# Mutating a minibinder against desulfoferrodoxin

The target is desulfoferrodoxin from Eubacteriales.

Target sequence: MKQTLTFFRCAHCGAILSELRRGARPLCCGEPMCALTPNAAVASLDRHLPYVEIGGDQLTCRVGIEPHEMTEAHFIEWICLETVKGYQWKRMQLGEDAVPQAEFKIADDLPVACYAYCNLHGLWRTSI

Starting binder sequence: MKEILEILEEQLEIVESPRARKRLKEIIEEAKREIEELEKGKGSEKDKKREYNAYRKFYSDVNYFKELIALSLKKKLAAQ

Predicted starting complex, target first:
């Protein structure tokens, strides 16, 4: 498996990016950005590891098998589905999403992994 | 597929959350039932689609719990 999305984060301003094409390490705020390592934080696995359900051409990612909270202090910011041909990224919205989940429709493509980003506990990834 | 289910049954106690453990038990039992249904079917187009759907569902669930178990074990070793 050689194709994996890489996410970088700026320690100063919190900007997150991923590359459409690999290049030199990106800079932000005058410093090299840090590549995020999935599943590295010490936090509840049941609430952070993305749980994926597949039904036909639709895929639902829930974060996690026990729902993560969605408060201003502690929430899932976004969910990203990586596929063979690309990715689909969806923002979670406080106040509207009581449970952090996203539905994705897949056509002429295959799922690879699902990512979720927690504002306190960083990046999480489940292989599909 | 039957061999993977036996391994997961042996690792149930590693899953710390009762809710997650219950879900893993449900996945194992559902997979066993789907295997029995597929063994009754013989080569029809409907049976082939059922087999493909069962495999995709099972593989996704297995990946999730394999990762969860691996991370749980890593966390326990680091705490020693």
């Amino acid at each position: 498996m050689k194709q994996t999305l890489t996410f970088f984060r700026c320690a100063h301003c919190g900007a997150i990016l991923s590359e459409l094409r690999r290049g030199a390490r990106p800079l932000c705020c005058g410093e090299p950005m840090c590549a995020l390592t999935p599943n590295a934080a010490v936090a509840s696995l049941d609430r952070h590891l993305p749980y994926v359900e597949i039904g036909g051409d639709q895929l639902t990612c829930r974060v996690g098998i026990e729902p993560h909270e969605m408060t201003e202090a502690h929430f899932i910011e976004w969910i990203c589905l990586e596929t063979v041909k690309g990715y689909q990224w969806k923002r979670m919205q406080l106040g509207e999403d009581a449970v952090p989940q996203a539905e994705f429709k897949i056509a002429d493509d295959l799922p690879v992994a699902c990512y979720a980003y927690c504002n306190l506990h960083g990046l999480w990834r489940t292989s599909i | 597929m039957k061999e993977i289910l036996e391994i997961l049954e042996e690792q149930l106690e590693i899953v710390e959350s009762p809710r997650a453990r219950k879900r893993l038990k449900e996945i194992i039992e559902e997979a066993k039932r789907e295997i029995e249904e597929l063994e009754k079917g013989k080569g029809s187009e409907k049976d082939k689609k059922r087999e493909y759907n069962a495999y995709r569902k099972f593989y996704s669930d297995v990946n999730y719990f394999k990762e969860l178990i691996a991370l749980s074990l890593k966390k326990k070793l680091a705490a020693q």

Every structure and binding outcome here comes from computation rather than experiment.

## Tyr59Phe

Does Tyr59Phe affect how the binder binds the target?

Prediction: It doesn't appear to. Tyr59, in the binder's third helix, makes no lasting contact with the target, and neither does phenylalanine, so the hydroxyl seems dispensable. The starting design remains the current lead.

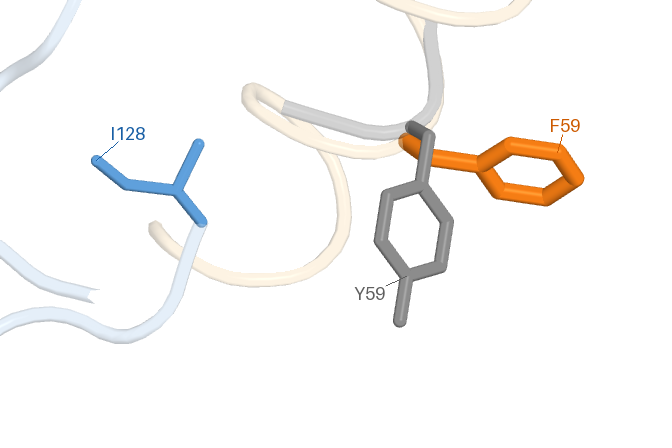
Tyr59Phe is shown with target Ile128, with the old side chain in gray, the new one in orange and the target residue in blue. The close-ups each come from a single predicted structure, whose polar contacts are dashed; the text goes by what most predictions agree on, which may be fewer bonds.

## Arg23Ile

Would Arg23Ile tighten or loosen the grip on the target?

Prediction: Loosen it greatly. From the binder's second helix, Arg23 hydrogen-bonds to target Tyr51 and rests against target Ile65. The variant cannot be reliably placed on the target, plausibly because isoleucine lacks both arginine's reach and its polar tip. Arg23 stays.

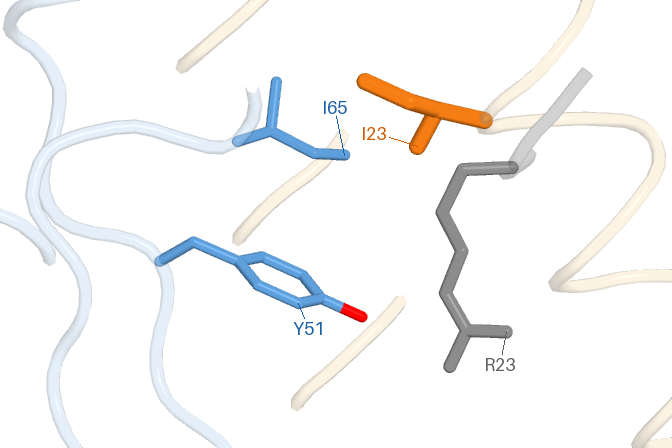
Arg23Ile is overlaid on the earlier design's pose, with target Tyr51 and Ile65.

## Arg19Lys

Is it correct that the Arg19Lys variant outperforms the current lead?

Prediction: No, they are on par. Lysine lies against target Glu66 as this second-helix arginine does, keeping a positive charge beside the acid. Elsewhere, binder Leu71 loses contact with target Leu49. The mutation is not kept.

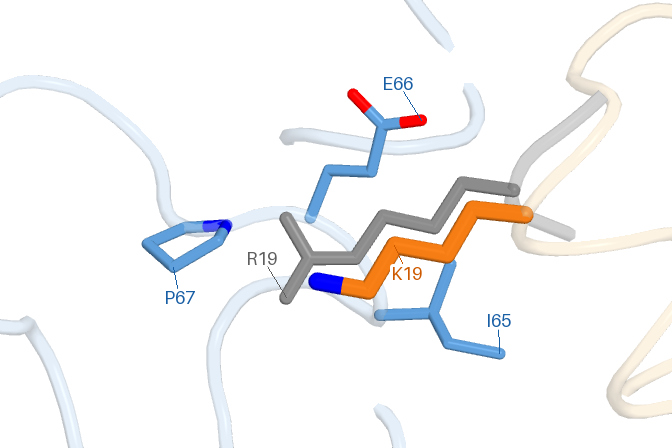
Arg19Lys is shown with target Ile65, Glu66 and Pro67.

## Arg56Thr

Would Arg56Thr hurt how the binder sticks to the target?

Prediction: No, it likely has no real effect. Binder Arg56, in the third helix, only grazes target Ile54 and Pro111, so little seems lost when the shorter threonine makes no consistent contact. Binder Leu71 again parts from target Leu49. The current lead stands.

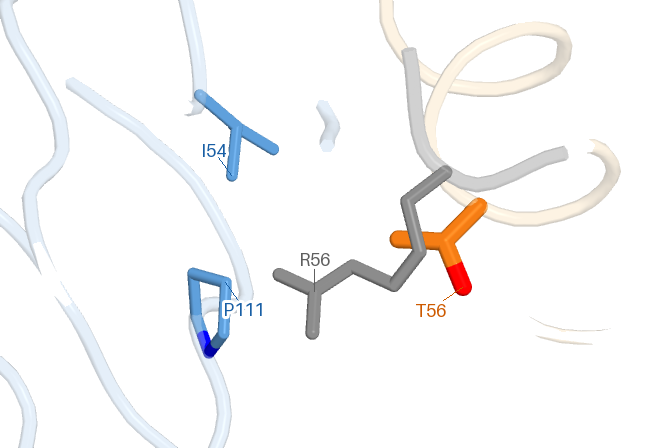
Arg56Thr is shown with target Ile54 and Pro111.

## Ser72Asn

What is the effect of Ser72Asn on binding?

Prediction: Neutral. This third-helix serine just brushes target Leu45, while the larger asparagine settles against it. A polar amide may gain little from a hydrocarbon neighbour. Ser72 stays.

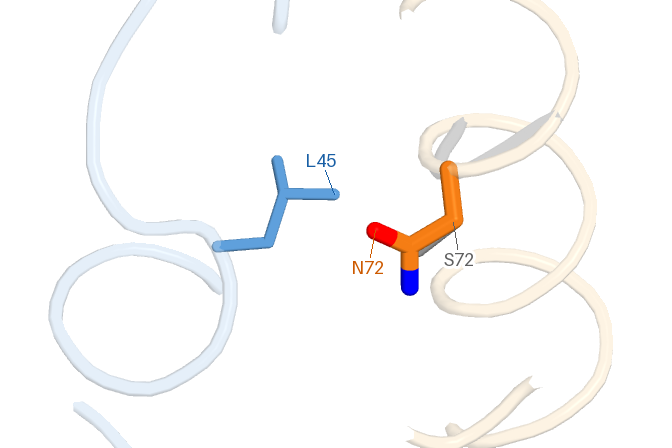
Ser72Asn is shown with target Leu45.

## Arg23Met/Leu71Phe

Does Arg23Met/Leu71Phe affect binding?

Prediction: It seems to: binding weakens. Methionine cannot reproduce binder Arg23's hydrogen bond to target Tyr51. In the third helix, binder Leu71 fits against target Asn39, Leu45 and Leu49, where a rigid ring may be too bulky. No dependable binding arrangement emerges, and either mutation could be responsible. Both are dropped.

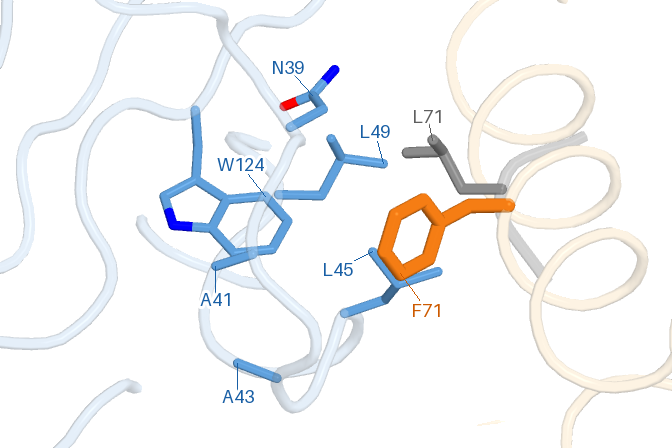
Leu71Phe is shown with target residues including Asn39, Leu45 and Leu49.

## Ser17Asn

Would Ser17Asn tighten or loosen the grip?

Prediction: Likely neither. Ser17, in a binder loop, hydrogen-bonds to target Asp46 and Glu66 and sits against Asp46. Asparagine, also a hydrogen-bond donor, preserves these contacts, although binder Asp61 loses its bond to target Tyr51. The current lead is unchanged.

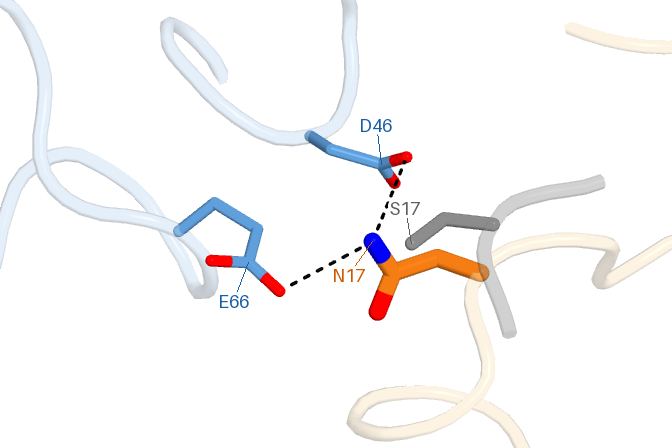
Ser17Asn is shown with target Asp46 and Glu66.

## Arg19Ala/Tyr64Asn

Is it correct that Arg19Ala/Tyr64Asn outperforms the current lead?

Prediction: No, it underperforms. Binder Tyr64, in the third helix, spreads across target Leu49, Pro50, Tyr51, Ile65 and Thr126, a largely hydrophobic patch that a small, polar asparagine would probably cover poorly. Alanine also removes the positive charge beside target Glu66. The variant's placement is uncertain and the two effects cannot be separated. Neither mutation is kept.

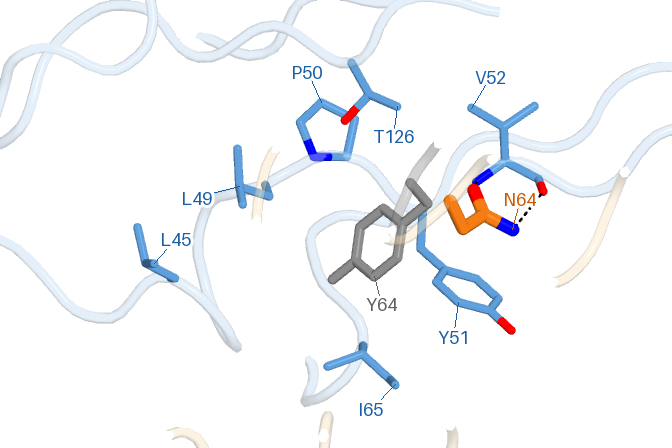
Tyr64Asn is shown with target residues including Leu49, Pro50, Tyr51, Ile65 and Thr126.

## Arg56Lys/Leu71Phe

Would Arg56Lys/Leu71Phe hurt how the binder sticks?

Prediction: Yes, badly, and the variant is discarded. It yields no trustworthy model of the complex. Binder position 56 hardly reaches the target and tolerates threonine, so suspicion falls on phenylalanine crowding target Asn39, Leu45 and Leu49. That remains an inference, because Leu71Phe is not isolated.

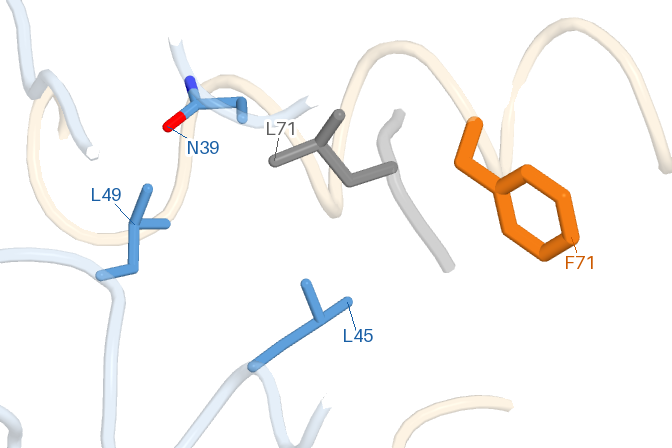
Leu71Phe is overlaid on the earlier design's pose, with target Asn39, Leu45 and Leu49.

## Tyr64Val

What is the effect of Tyr64Val on binding?

Prediction: Negative. The binder no longer docks convincingly. Valine is hydrophobic, but probably too short to span the patch around target Leu49, Tyr51 and Ile65 as the ring does. Its β-branching also suits a helix poorly. Tyr64 stays.

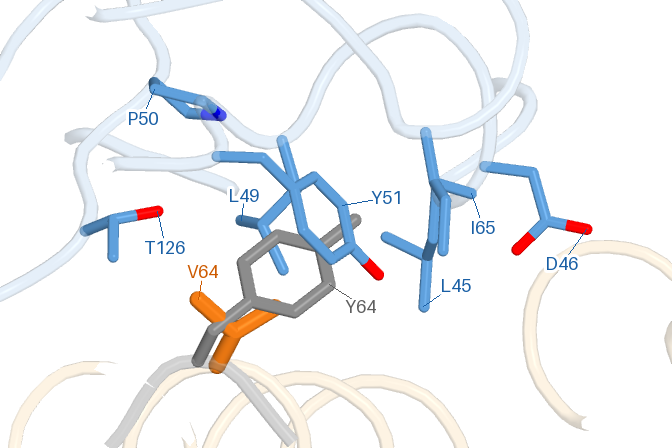
Tyr64Val is shown with target residues including Leu49, Pro50, Tyr51 and Ile65.

## Glu67Tyr/Leu71Met

Does Glu67Tyr/Leu71Met affect binding?

Prediction: It doesn't appear to. In the binder's third helix, tyrosine keeps Glu67's hydrogen bond to target Asn39 and its contact with target Leu49. Methionine gives up Leu71's packing and merely skims target Leu45.

Elsewhere, binder Arg23 trades its hydrogen bond to target Tyr51 for a salt bridge with target Glu53. Binder Ala20 replaces Ser17 in packing against target Asp46, binder Tyr64 loses target Pro50, and binder Arg19 nears the like-charged target Arg47. Gains and losses may cancel. The pair is not adopted.

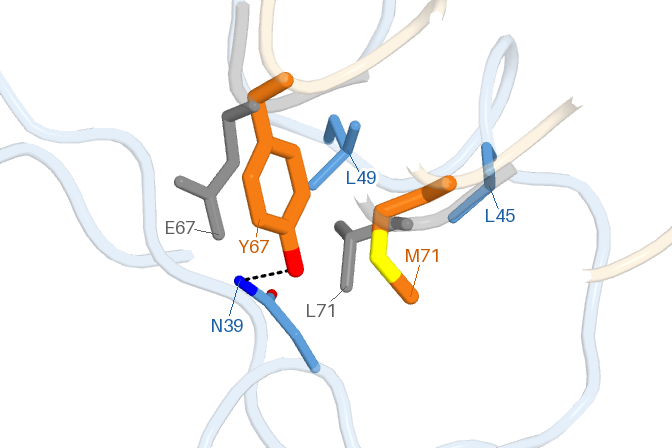
Glu67Tyr/Leu71Met is shown with target Asn39, Leu45 and Leu49.

## Phe65Tyr

Would Phe65Tyr tighten or loosen the grip?

Prediction: Loosen it. Binder Phe65, in the third helix, makes only glancing contact with target Ile65, yet adding a hydroxyl leaves the binder without a well-defined placement. The contacts do not explain this result. Phe65 stays.

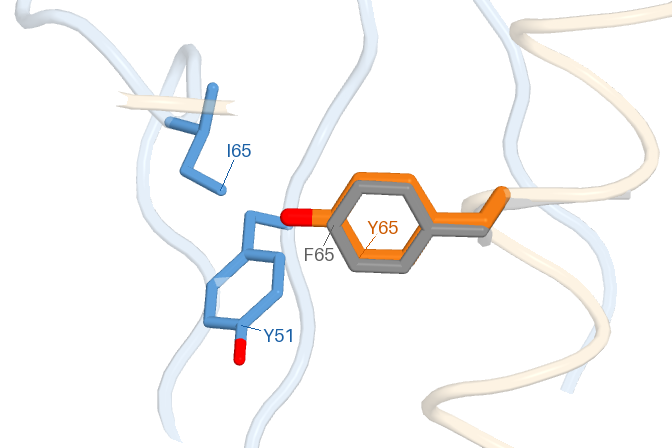
Phe65Tyr is shown with target Tyr51 and Ile65.

## Arg56Phe

Is it correct that Arg56Phe outperforms the current lead?

Prediction: No, performance is about equal. The ring presses against target Ile54 and Pro111, which arginine only grazes, while binder Asp61 loses its hydrogen bond to target Tyr51. The added hydrophobic contact brings no net benefit, and the mutation is set aside.

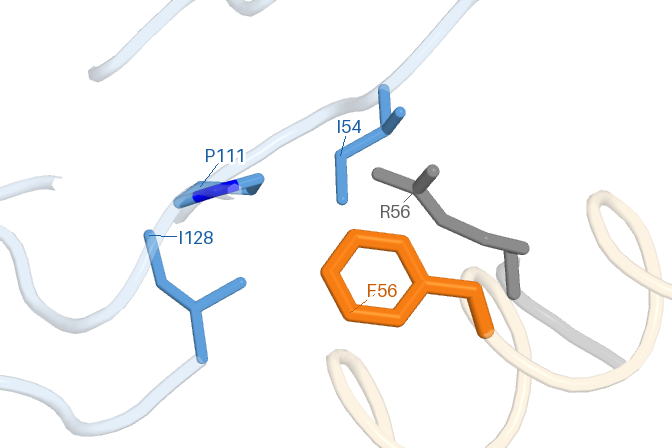
Arg56Phe is shown with target Ile54, Pro111 and Ile128.

## Glu67Lys

Would Glu67Lys hurt how the binder sticks?

Prediction: Yes, severely. Binder Glu67 hydrogen-bonds to target Asn39 and leans on target Leu49, whereas the lysine variant has no reliable docked position. Glutamate and the tyrosine tolerated earlier can both accept a hydrogen bond, and charged lysine cannot. That difference, or the positive charge itself, may explain the loss. Glu67 stays.

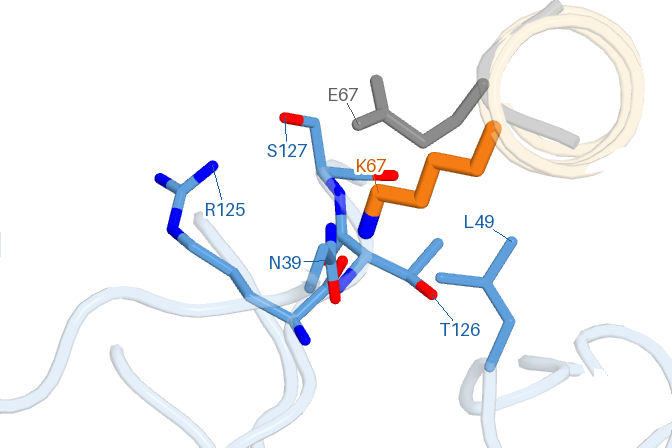
Glu67Lys is overlaid on the earlier design's pose, with target residues including Asn39, Leu49 and Arg125.

## Leu68Gly

What is the effect of Leu68Gly on binding?

Prediction: Positive, and strongly so. Binder Leu68, in the third helix, lies against target Leu45 and Leu49, which glycine scarcely reaches. The gains appear in the second helix: binder Arg19 now contacts target Ile65 and hydrogen-bonds to its backbone, and binder Arg23 forms a salt bridge with target Glu53. Packing is lost between binder Ser17 and target Asp46, and between binder Arg23 and target Ile65.

Glycine usually destabilizes a helix, but removing bulk here may let the binder settle more favorably. This variant becomes the current lead.

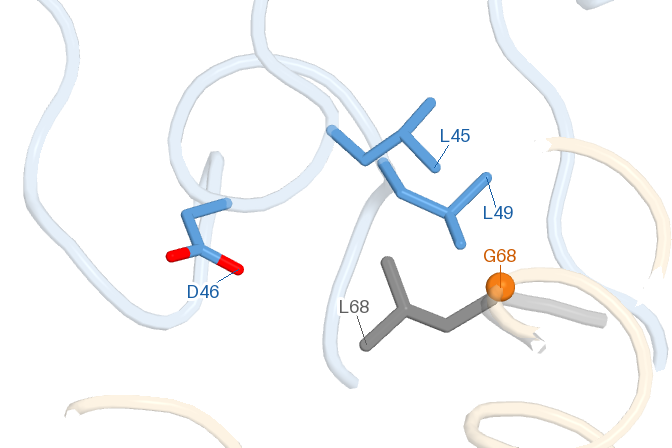
Leu68Gly is shown with target Leu45, Asp46 and Leu49.

## Tyr64Gln/Leu71Ala

Does Tyr64Gln/Leu71Ala affect how the current lead binds?

Prediction: It seems to: binding weakens sharply. Glutamine replaces the binder's ring over the patch around target Tyr51, and alanine trims the side chain that meets target Asn39 and Leu45. No credible complex results, probably because too much hydrophobic packing is removed, though each mutation's share is unknown. Both are dropped.

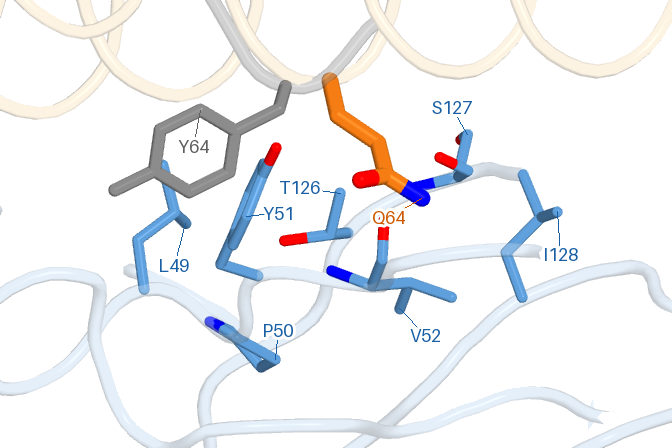
Tyr64Gln is overlaid on the earlier design's pose, with target residues including Leu49, Pro50, Tyr51 and Thr126.

## Tyr64Phe

Would Tyr64Phe tighten or loosen the grip?

Prediction: Likely neither. Phenylalanine covers target Leu49, Pro50, Tyr51, Ile65 and Thr126 just as tyrosine does. Taken with the valine, asparagine and glutamine variants, this suggests that the ring matters and the hydroxyl is optional. The current lead keeps Tyr64.

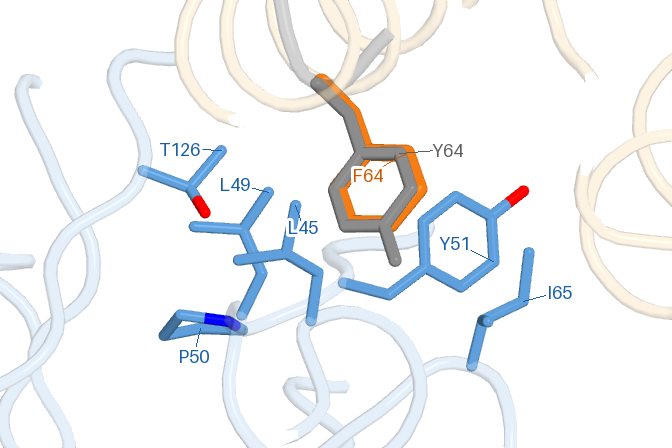
Tyr64Phe is shown with target residues including Leu49, Pro50, Tyr51, Ile65 and Thr126.

## Asp61Gln/Lys75Phe

Is it correct that Asp61Gln/Lys75Phe outperforms the current lead?

Prediction: Yes, it is expected to bind better. Both positions lie in the binder's third helix. Glutamine keeps Asp61's hydrogen bond to target Tyr51, packs against that residue and adds a hydrogen bond to the backbone of target Val52, plausibly helped by its extra length and its amide.

Binder Lys75 contacts only target Val42, whereas phenylalanine nestles among target Ala41, Val42, Leu45 and Trp124, a nonpolar group that should suit a ring. Either mutation or both may supply the gain, and both are carried forward.

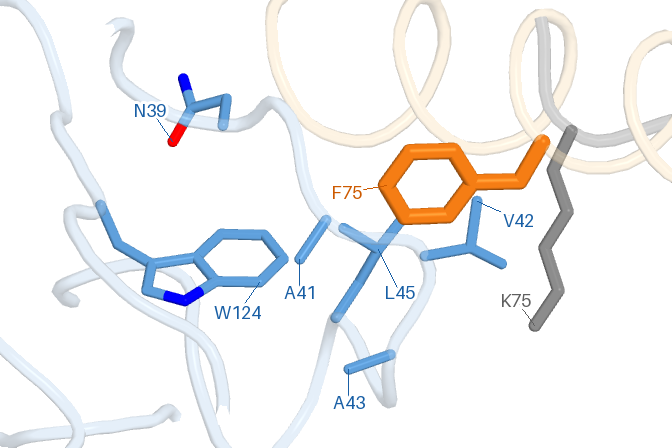
Lys75Phe is shown with target residues including Ala41, Val42, Leu45 and Trp124.

## Asp61Gln/Leu68Gly/Lys75Phe

The best design overall combines these three mutations. It is predicted to bind far better than the starting design, and its interface is modelled with confidence.

Final binder sequence: MKEILEILEEQLEIVESPRARKRLKEIIEEAKREIEELEKGKGSEKDKKREYNAYRKFYSQVNYFKEGIALSLKFKLAAQ

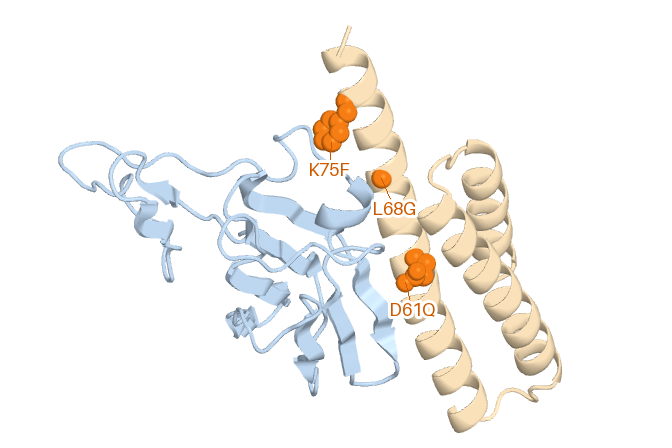
The whole final complex is shown with the target in pale blue, the binder in pale orange and the side chains that differ from the start as orange spheres.

## What this target wants from a binder

The predictions favor a third helix that covers the target's hydrophobic surface. At its centre is an aromatic ring at binder position 64, either tyrosine or phenylalanine, over target Leu49, Pro50, Tyr51, Ile65 and Thr126. Binder Leu71 packs beside target Leu45, while glycine is much preferred to leucine at position 68. Binder Gln61 and Phe75 are favored as a pair, the first bonding to target Tyr51 and Val52, the second reaching the patch around target Trp124.

Polar contacts surround this core in the final model. Binder Arg23 engages target Tyr51 and Glu53, binder Arg19 pairs with target Glu66, and binder Ser17 bonds to target Asp46. Binder position 67 appears to want a hydrogen-bond acceptor for target Asn39. The mutations tried alone at binder positions 17, 19, 56, 59 and 72 make little predicted difference.

The predictions argue against giving the binder isoleucine at 23, a smaller nonaromatic residue at 64, tyrosine at 65 or lysine at 67. Methionine at 23 and phenylalanine at 71 are also suspect, though they appear only in double mutants.